Scientist: The target is an anti-sigma factor antagonist from Spirochaetota: MNQLALKEKIGVNYMLLELTGTLDSYTITELQEKLFEYIADTNVVLDSSQIIQVDSSGVGLILAGHNDAESSGTKLFIMNPSEPVKRALERTGFFDMFHIIHSVTEVSDD

The starting minibinder is: MTLKEARRLSKLFYNSLMMMLIKFAAKLPPSEEGLRLVEERLQGLKEFMRDVKRNLVEVLREAELEEEEEEFAREPDEQ

Backbone model:
Amino acid sequence: MNQLALKEKIGVNYMLLELTGTLDSYTITELQEKLFEYIADTNVVLDSSQIIQVDSSGVGLILAGHNDAESSGTKLFIMNPSEPVKRALERTGFFDMFHIIHSVTEVSDD
Amino acid sequence: MTLKEARRLSKLFYNSLMMMLIKFAAKLPPSEEGLRLVEERLQGLKEFMRDVKRNLVEVLREAELEEEEEEFAREPDEQ
Repeated sequence: MNQLALKEKIGVNYMLLELTGTLDSYTITELQEKLFEYIADTNVVLDSSQIIQVDSSGVGLILAGHNDAESSGTKLFIMNPSEPVKRALERTGFFDMFHIIHSVTEVSDD
Repeated sequence: MTLKEARRLSKLFYNSLMMMLIKFAAKLPPSEEGLRLVEERLQGLKEFMRDVKRNLVEVLREAELEEEEEEFAREPDEQ
């Protein structure tokens, strides 16, 4: 059975979501709810360093969050993407349009 | 996951990919090579959405099977 653990940490101008496990159609519901709840009002940082597997539904959610953030005047940051996440984002052909960071100190409102 | 929710997610993901494609296309010069690149990405988008829909259908089928099993388990056991 696929599982995703989600831990939240509040920053000055962002909400950090630490993700562990598998991000797919079976596990996306909690992340979807939290992501869209927060991204409307603050930046969100997805720490994806501990994601071991991601499918097209997981990537779809990341894309939707990225675009919703842009519409809301916030940003979705992808922090320390694991190799599966990096490859999945690259397969979209839009990798250079995502906000990839290595530390929350890189978060900005611009 | 319900059928209504799966349809909503499918539509959301499609619209998000189309938005990314439009932004990509806006950065390209109006040329035959630019058009070719856009068509290539559009084809990739179609394949991506096929995968998304397949994955969502699989979740719906598994939820149906679990619901049937729960309904069966709630019936009284008879010798």

Colleague: Every structure and binding outcome here is a prediction, with no experimental measurement behind it.

Scientist: Binder M19, in helix 1, rests against target N67. If we introduce M19K, should we expect the binder to improve?

Colleague: No, expect no meaningful change. Lysine also reaches N67, so either long side chain seems adequate. The starting design remains our template.

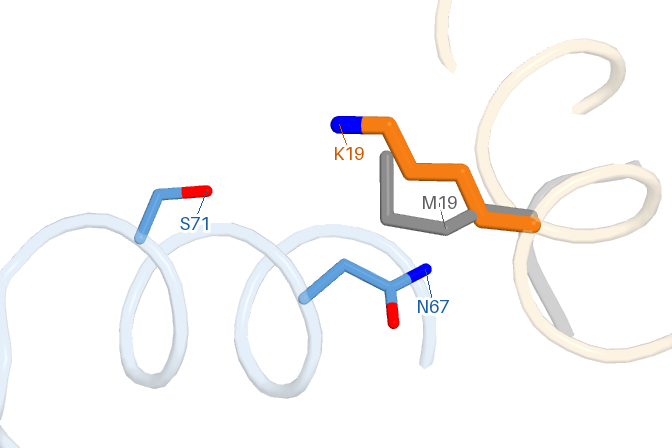
M19K beside target N67 and S71, with the old side chain gray, the new one orange and target residues blue. Each close-up shows one of several predicted models, with close polar atoms joined by dashes; a bond that most other predictions lack is treated as absent in the text.

Scientist: Binder S16 sits against target L63 and A64, with a backbone hydrogen bond to N67. Can S16D be regarded as beneficial?

Colleague: No, it is predicted to be very detrimental, and no reliable bound arrangement emerges. A larger, charged group probably fits poorly against that nonpolar patch. We keep serine.

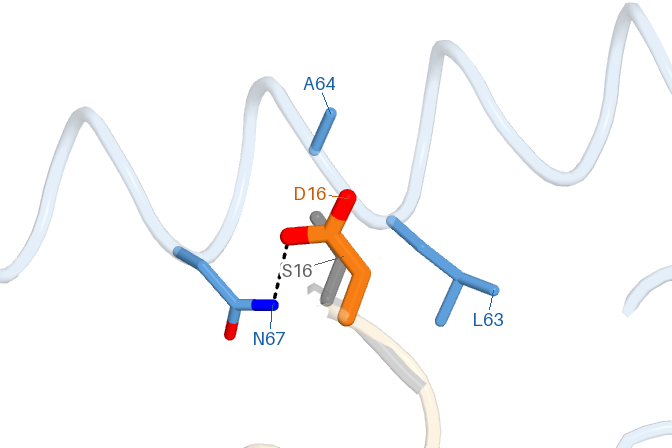
S16D with target L63, A64 and N67.

Scientist: Binder N55, in helix 2, hydrogen-bonds to target D55 and S56. Would you tag N55E as better, worse or a tie?

Colleague: Far better in the prediction, so it becomes the template. Glutamate hydrogen-bonds to the backbone of target S56 and S57 and to the S57 side chain, and adds a backbone bond with S25. Its longer reach probably outweighs both the like charge of target D55 and the loss of binder V52's bond to S56.

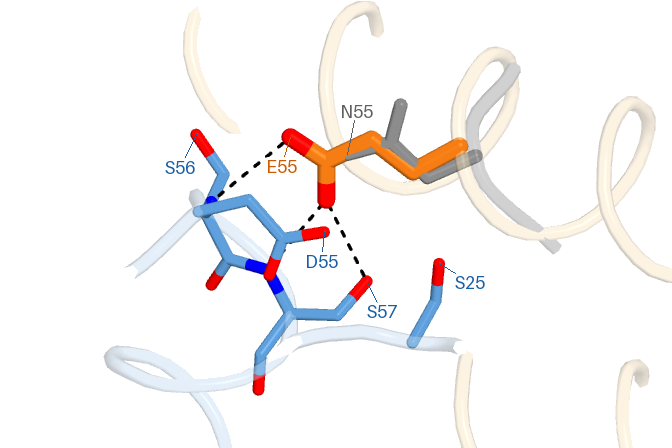
N55E with target S25, D55, S56 and S57.

Scientist: Binder F24 leans on target F94. What happens to binding with F24W?

Colleague: Predicted binding is roughly unchanged. Tryptophan also reaches target M97, apparently to no advantage, so F24 stays.

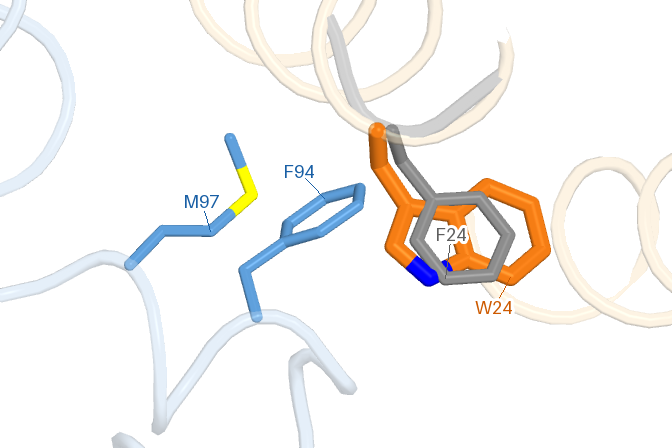
F24W with target F94 and M97.

Scientist: Binder M19 touches target N67, E55 holds S56 and S57, E58 grazes Y26, and D77 has no lasting contact. Would M19Q, E55D, E58K and D77E make a stronger or weaker candidate?

Colleague: Much weaker, the prediction suggests, so the template stands. The aspartate at binder position 55 loses target S56 and S57 while staying near the negative charge of target D55. The other mutated positions keep their contact patterns, making the shorter acid the main suspect, though it isn't isolated.

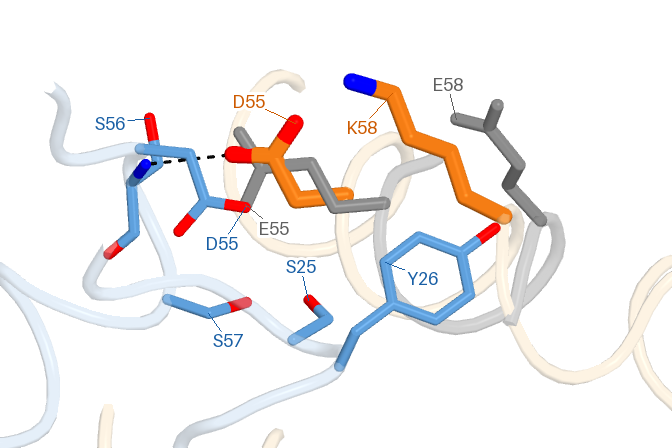
E55D and E58K with target S25, Y26, D55, S56 and S57.

Scientist: Binder L17 touches target L63, while R41 lies against G93 and F94 and bonds to G93's backbone. If we combine L17E and R41K with E55D and E58K, should we expect improvement?

Colleague: No, expect a decline, and none is kept. Binder E17 still meets L63, and K41 keeps the G93 bond. This time the new aspartate bonds to target S56 but still misses S57, and binder F48 and V52 lose some packing. The blame can't be divided among the mutations.

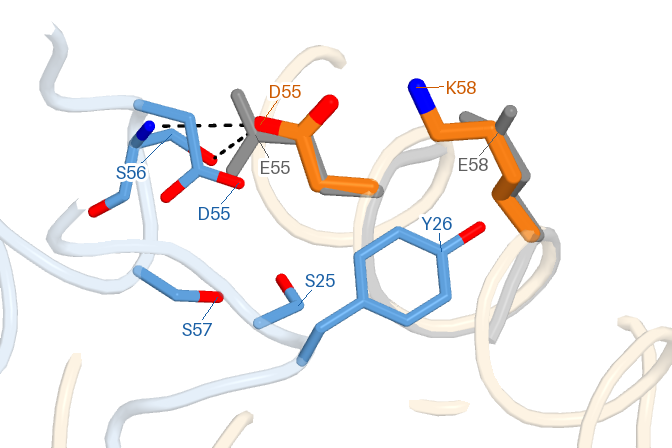
E55D and E58K in this design, with target S25, Y26, D55, S56 and S57.

Scientist: Binder F13 nestles among target I28, S57, G60 and L61. Is F13M beneficial for engaging the target?

Colleague: No, a large loss is predicted. Methionine keeps the other contacts but misses I28, and packing shifts a little elsewhere. Glycine has no side chain, so a broad ring probably fills the space over G60 better than a flexible chain. F13 stays.

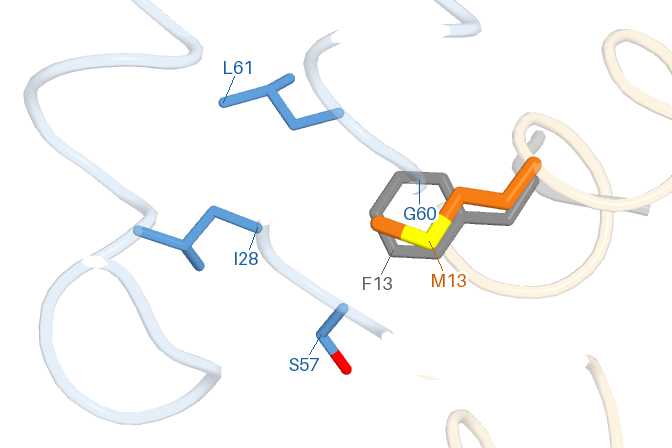
F13M with target I28, S57, G60 and L61.

Scientist: Binder R8 hydrogen-bonds to target Q32, and M20 lies among L63, H66, N67, F94, M97 and F98. Binder F24 and R41 also meet F94, with R41 bonding to G93. Is R8H with M20Q, F24I and R41I better, worse or a tie?

Colleague: Far worse, as modelled, with no convincing complex, so we drop it. Putting a polar group in a largely hydrophobic patch, removing a ring and giving up arginine hydrogen bonds could all contribute.

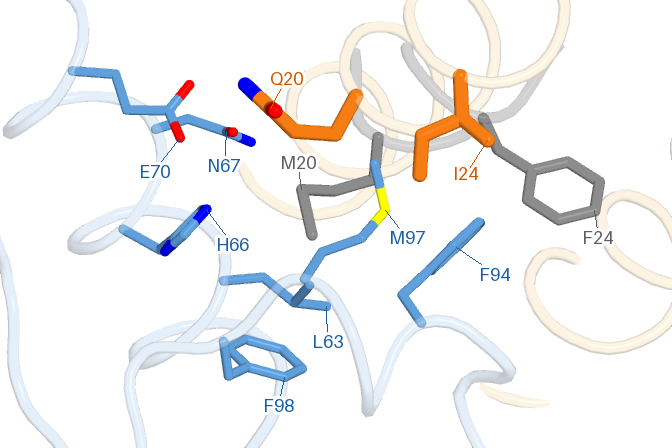
M20Q and F24I, laid onto the template's pose, with target L63, H66, N67, F94, M97 and F98.

Scientist: Binder F48 covers target S56, V59 and G60. What happens if we go with F48A?

Colleague: Predicted binding gets much weaker, and the binder can't be placed reliably. Alanine presumably leaves a gap where the ring joins helix 2 to the target. We keep F48.

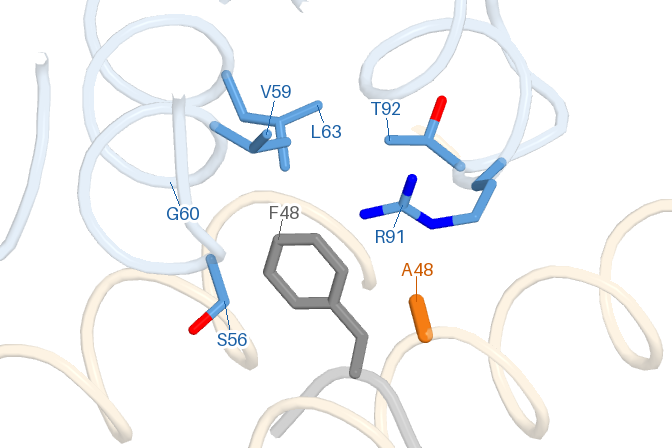
F48A with target S56, V59, G60, L63, R91 and T92.

Scientist: Binder L17 contacts target L63. Would L17Y be a stronger or weaker candidate?

Colleague: Stronger, by the prediction, and it becomes the template. Tyrosine keeps L63 and adds target F94, so its ring probably helps by bridging these hydrophobic residues.

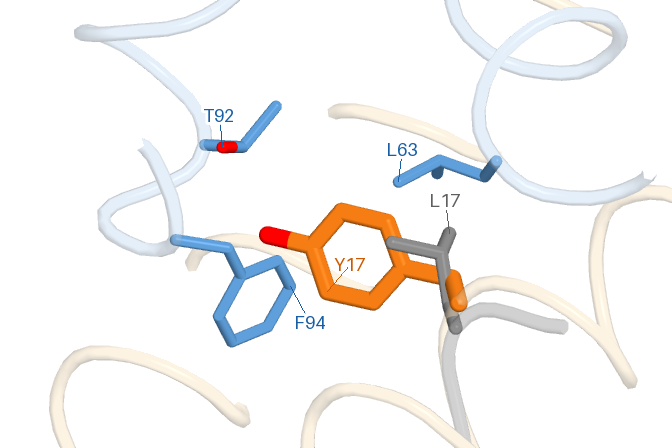
L17Y with target L63, T92 and F94.

Scientist: Binder K23 hydrogen-bonds to target N67, forms a salt bridge with E70 and touches M97. Should we expect K23R to improve things?

Colleague: No, expect about the same. Arginine keeps the N67 bond and lies against E70 without the salt bridge, suggesting that bridge is dispensable. K23 stays.

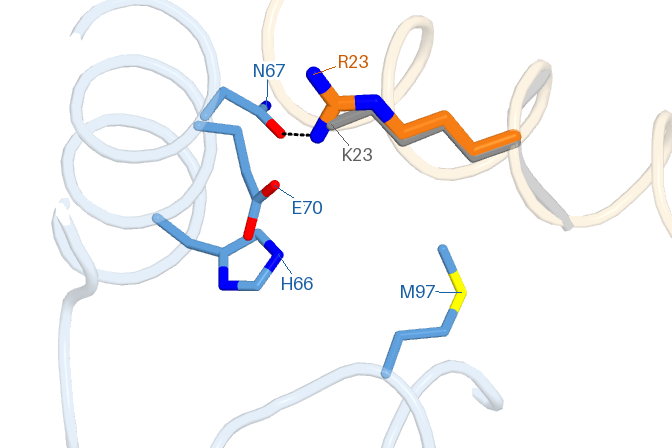
K23R with target H66, N67, E70 and M97.

Scientist: Binder L9 brushes target I28 and Q32, Y17 spans L63 and F94, F24 meets F94 and M97, and E62 bonds to Y26. Can L9Q, Y17L, F24T and E62W together be considered beneficial?

Colleague: No, they are predicted to be highly detrimental, leaving the placement uncertain. Removing the rings around target F94 may matter, as may the bulk introduced near Y26, but these effects aren't separated. The template is unchanged.

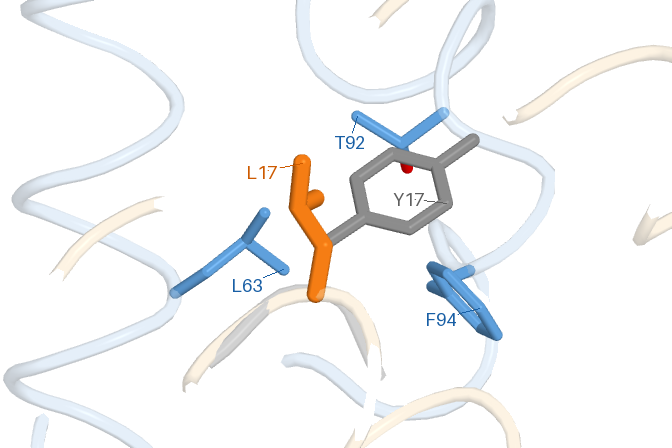
Y17L with target L63, T92 and F94.

Scientist: Binder L21 only skims target F94, E62 rests on and bonds to Y26, and K4 and E69 make no persistent contact. How would you tag K4E, L21I, E62D and E69A together?

Colleague: Better, as computed, and all four enter the template. Binder I21 settles against F94, D62 keeps the Y26 interactions, and L9 closes on target I28, though K23 leaves target M97. Snugger hydrophobic packing is a plausible reason, but no single mutation can take the credit.

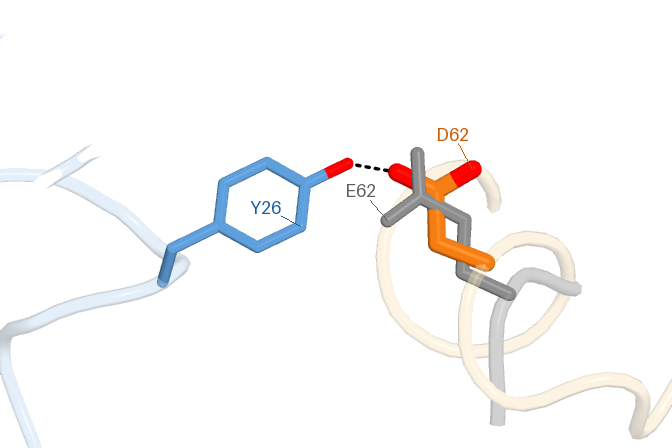
E62D with target Y26.

Scientist: In this template, binder M19 still touches target N67. What happens with M19K now?

Colleague: Nothing much, according to the prediction. Lysine again preserves the contact, which suggests a tolerant position. M19 stays.

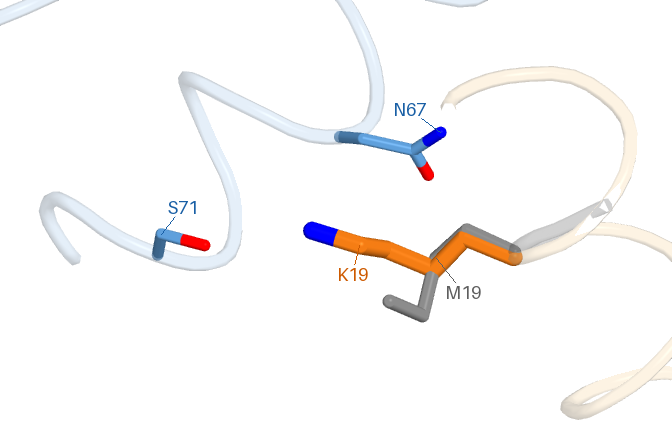
M19K with target N67 and S71.

Scientist: Binder M20 sits among target L63, H66, F94, M97 and F98, M19 meets N67, and E64 and D77 have no stable target partners. Would M19K, M20F, E64G and D77E be stronger or weaker?

Colleague: Neither; the design is predicted to be equivalent and isn't adopted. Phenylalanine keeps methionine's neighbors and adds N67, while binder K23 regains M97 and L9 loses target I28. The patch seems to accept another large hydrophobic residue, at least in this combination.

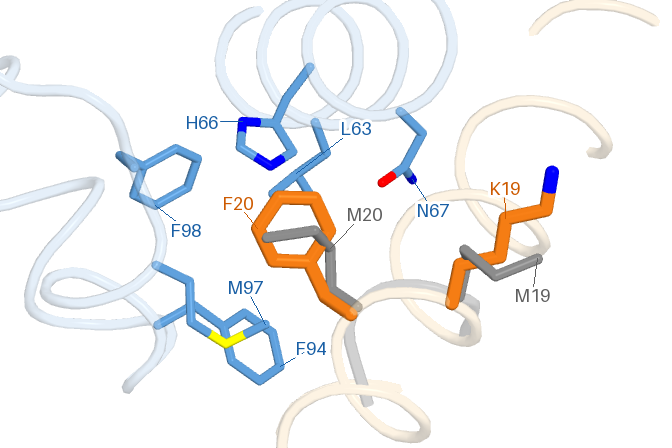
M20F and M19K with target L63, H66, N67, F94, M97 and F98.

Scientist: Binder F13 covers the target's G60 region, M20 fills the patch by F94, E55 bonds to S56 and S57, and V59 touches S25 and Y26. With F13N, M20I, E55H and V59L, should we expect improvement?

Colleague: No, expect a steep decline, so we keep the template. The binder shifts, its N13 and H55 make only glancing contact, I20 loses target H66 and F98, and L59 loses S25. Hydrogen bonds to target Q32 and N67 disappear too. Several anchors probably weaken together.

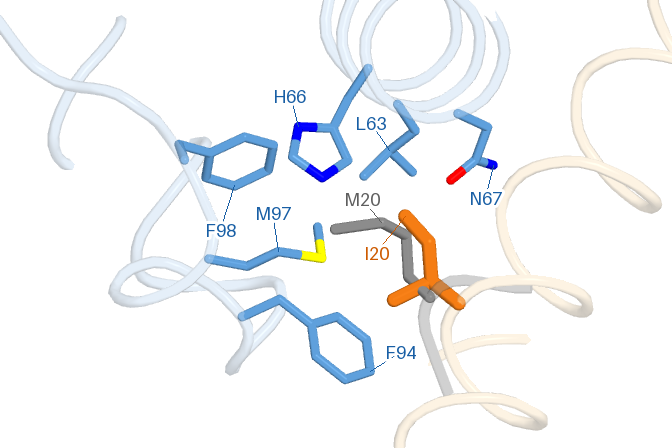
M20I with target L63, H66, N67, F94, M97 and F98.

Scientist: Binder D51 hydrogen-bonds to target S56. Can D51E be regarded as beneficial?

Colleague: No, it is predicted to be inconsequential, so D51 stays. Glutamate keeps that bond and adds a salt bridge with target R91. The contacts don't explain why this brings no gain.

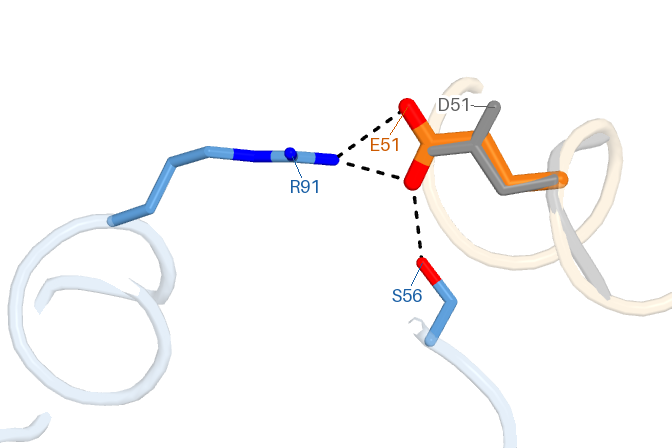
D51E with target S56 and R91.

Scientist: Which design comes out best overall?

Colleague: The one carrying K4E, L17Y, L21I, N55E, E62D and E69A. It is predicted to bind far better than the start, with a confidently modelled interface.

Its sequence is: MTLEEARRLSKLFYNSYMMMIIKFAAKLPPSEEGLRLVEERLQGLKEFMRDVKRELVEVLRDAELEEEAEEFAREPDEQ

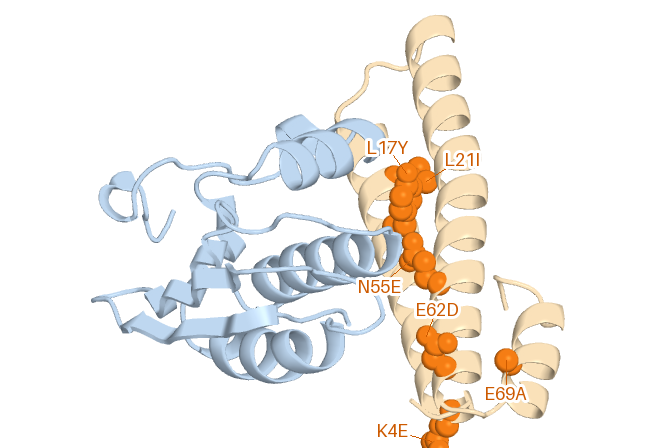
The whole final complex, with the target pale blue, the binder pale orange and side chains that differ from the start as orange spheres.

Scientist: What does this target want from a binder?

Colleague: The predictions favor aromatic rings at binder positions 13 and 48, over the target helix around G60, and a small, uncharged residue at 16, against target L63 and A64. At binder position 55 they favor glutamate, which is long enough to hydrogen-bond to both S56 and S57 of the target.

They also favor hydrophobic cover over the target's L63, F94 and M97 patch. Tyrosine at binder position 17 helps on its own. Methionine or phenylalanine at 20, isoleucine at 21 and an aromatic at 24 appear suitable, though much of that evidence comes from combined mutations.

Scientist: And what should a designer avoid?

Colleague: The clearest predicted losses come from aspartate at binder position 16 and from removing the ring at 13 or 48. Designs that replace the binder's E55 also fare poorly, though always alongside other mutations. The swaps at 19, 23 and 51, and a bigger ring at 24, change little, so an added contact or salt bridge alone is no reason to expect tighter binding.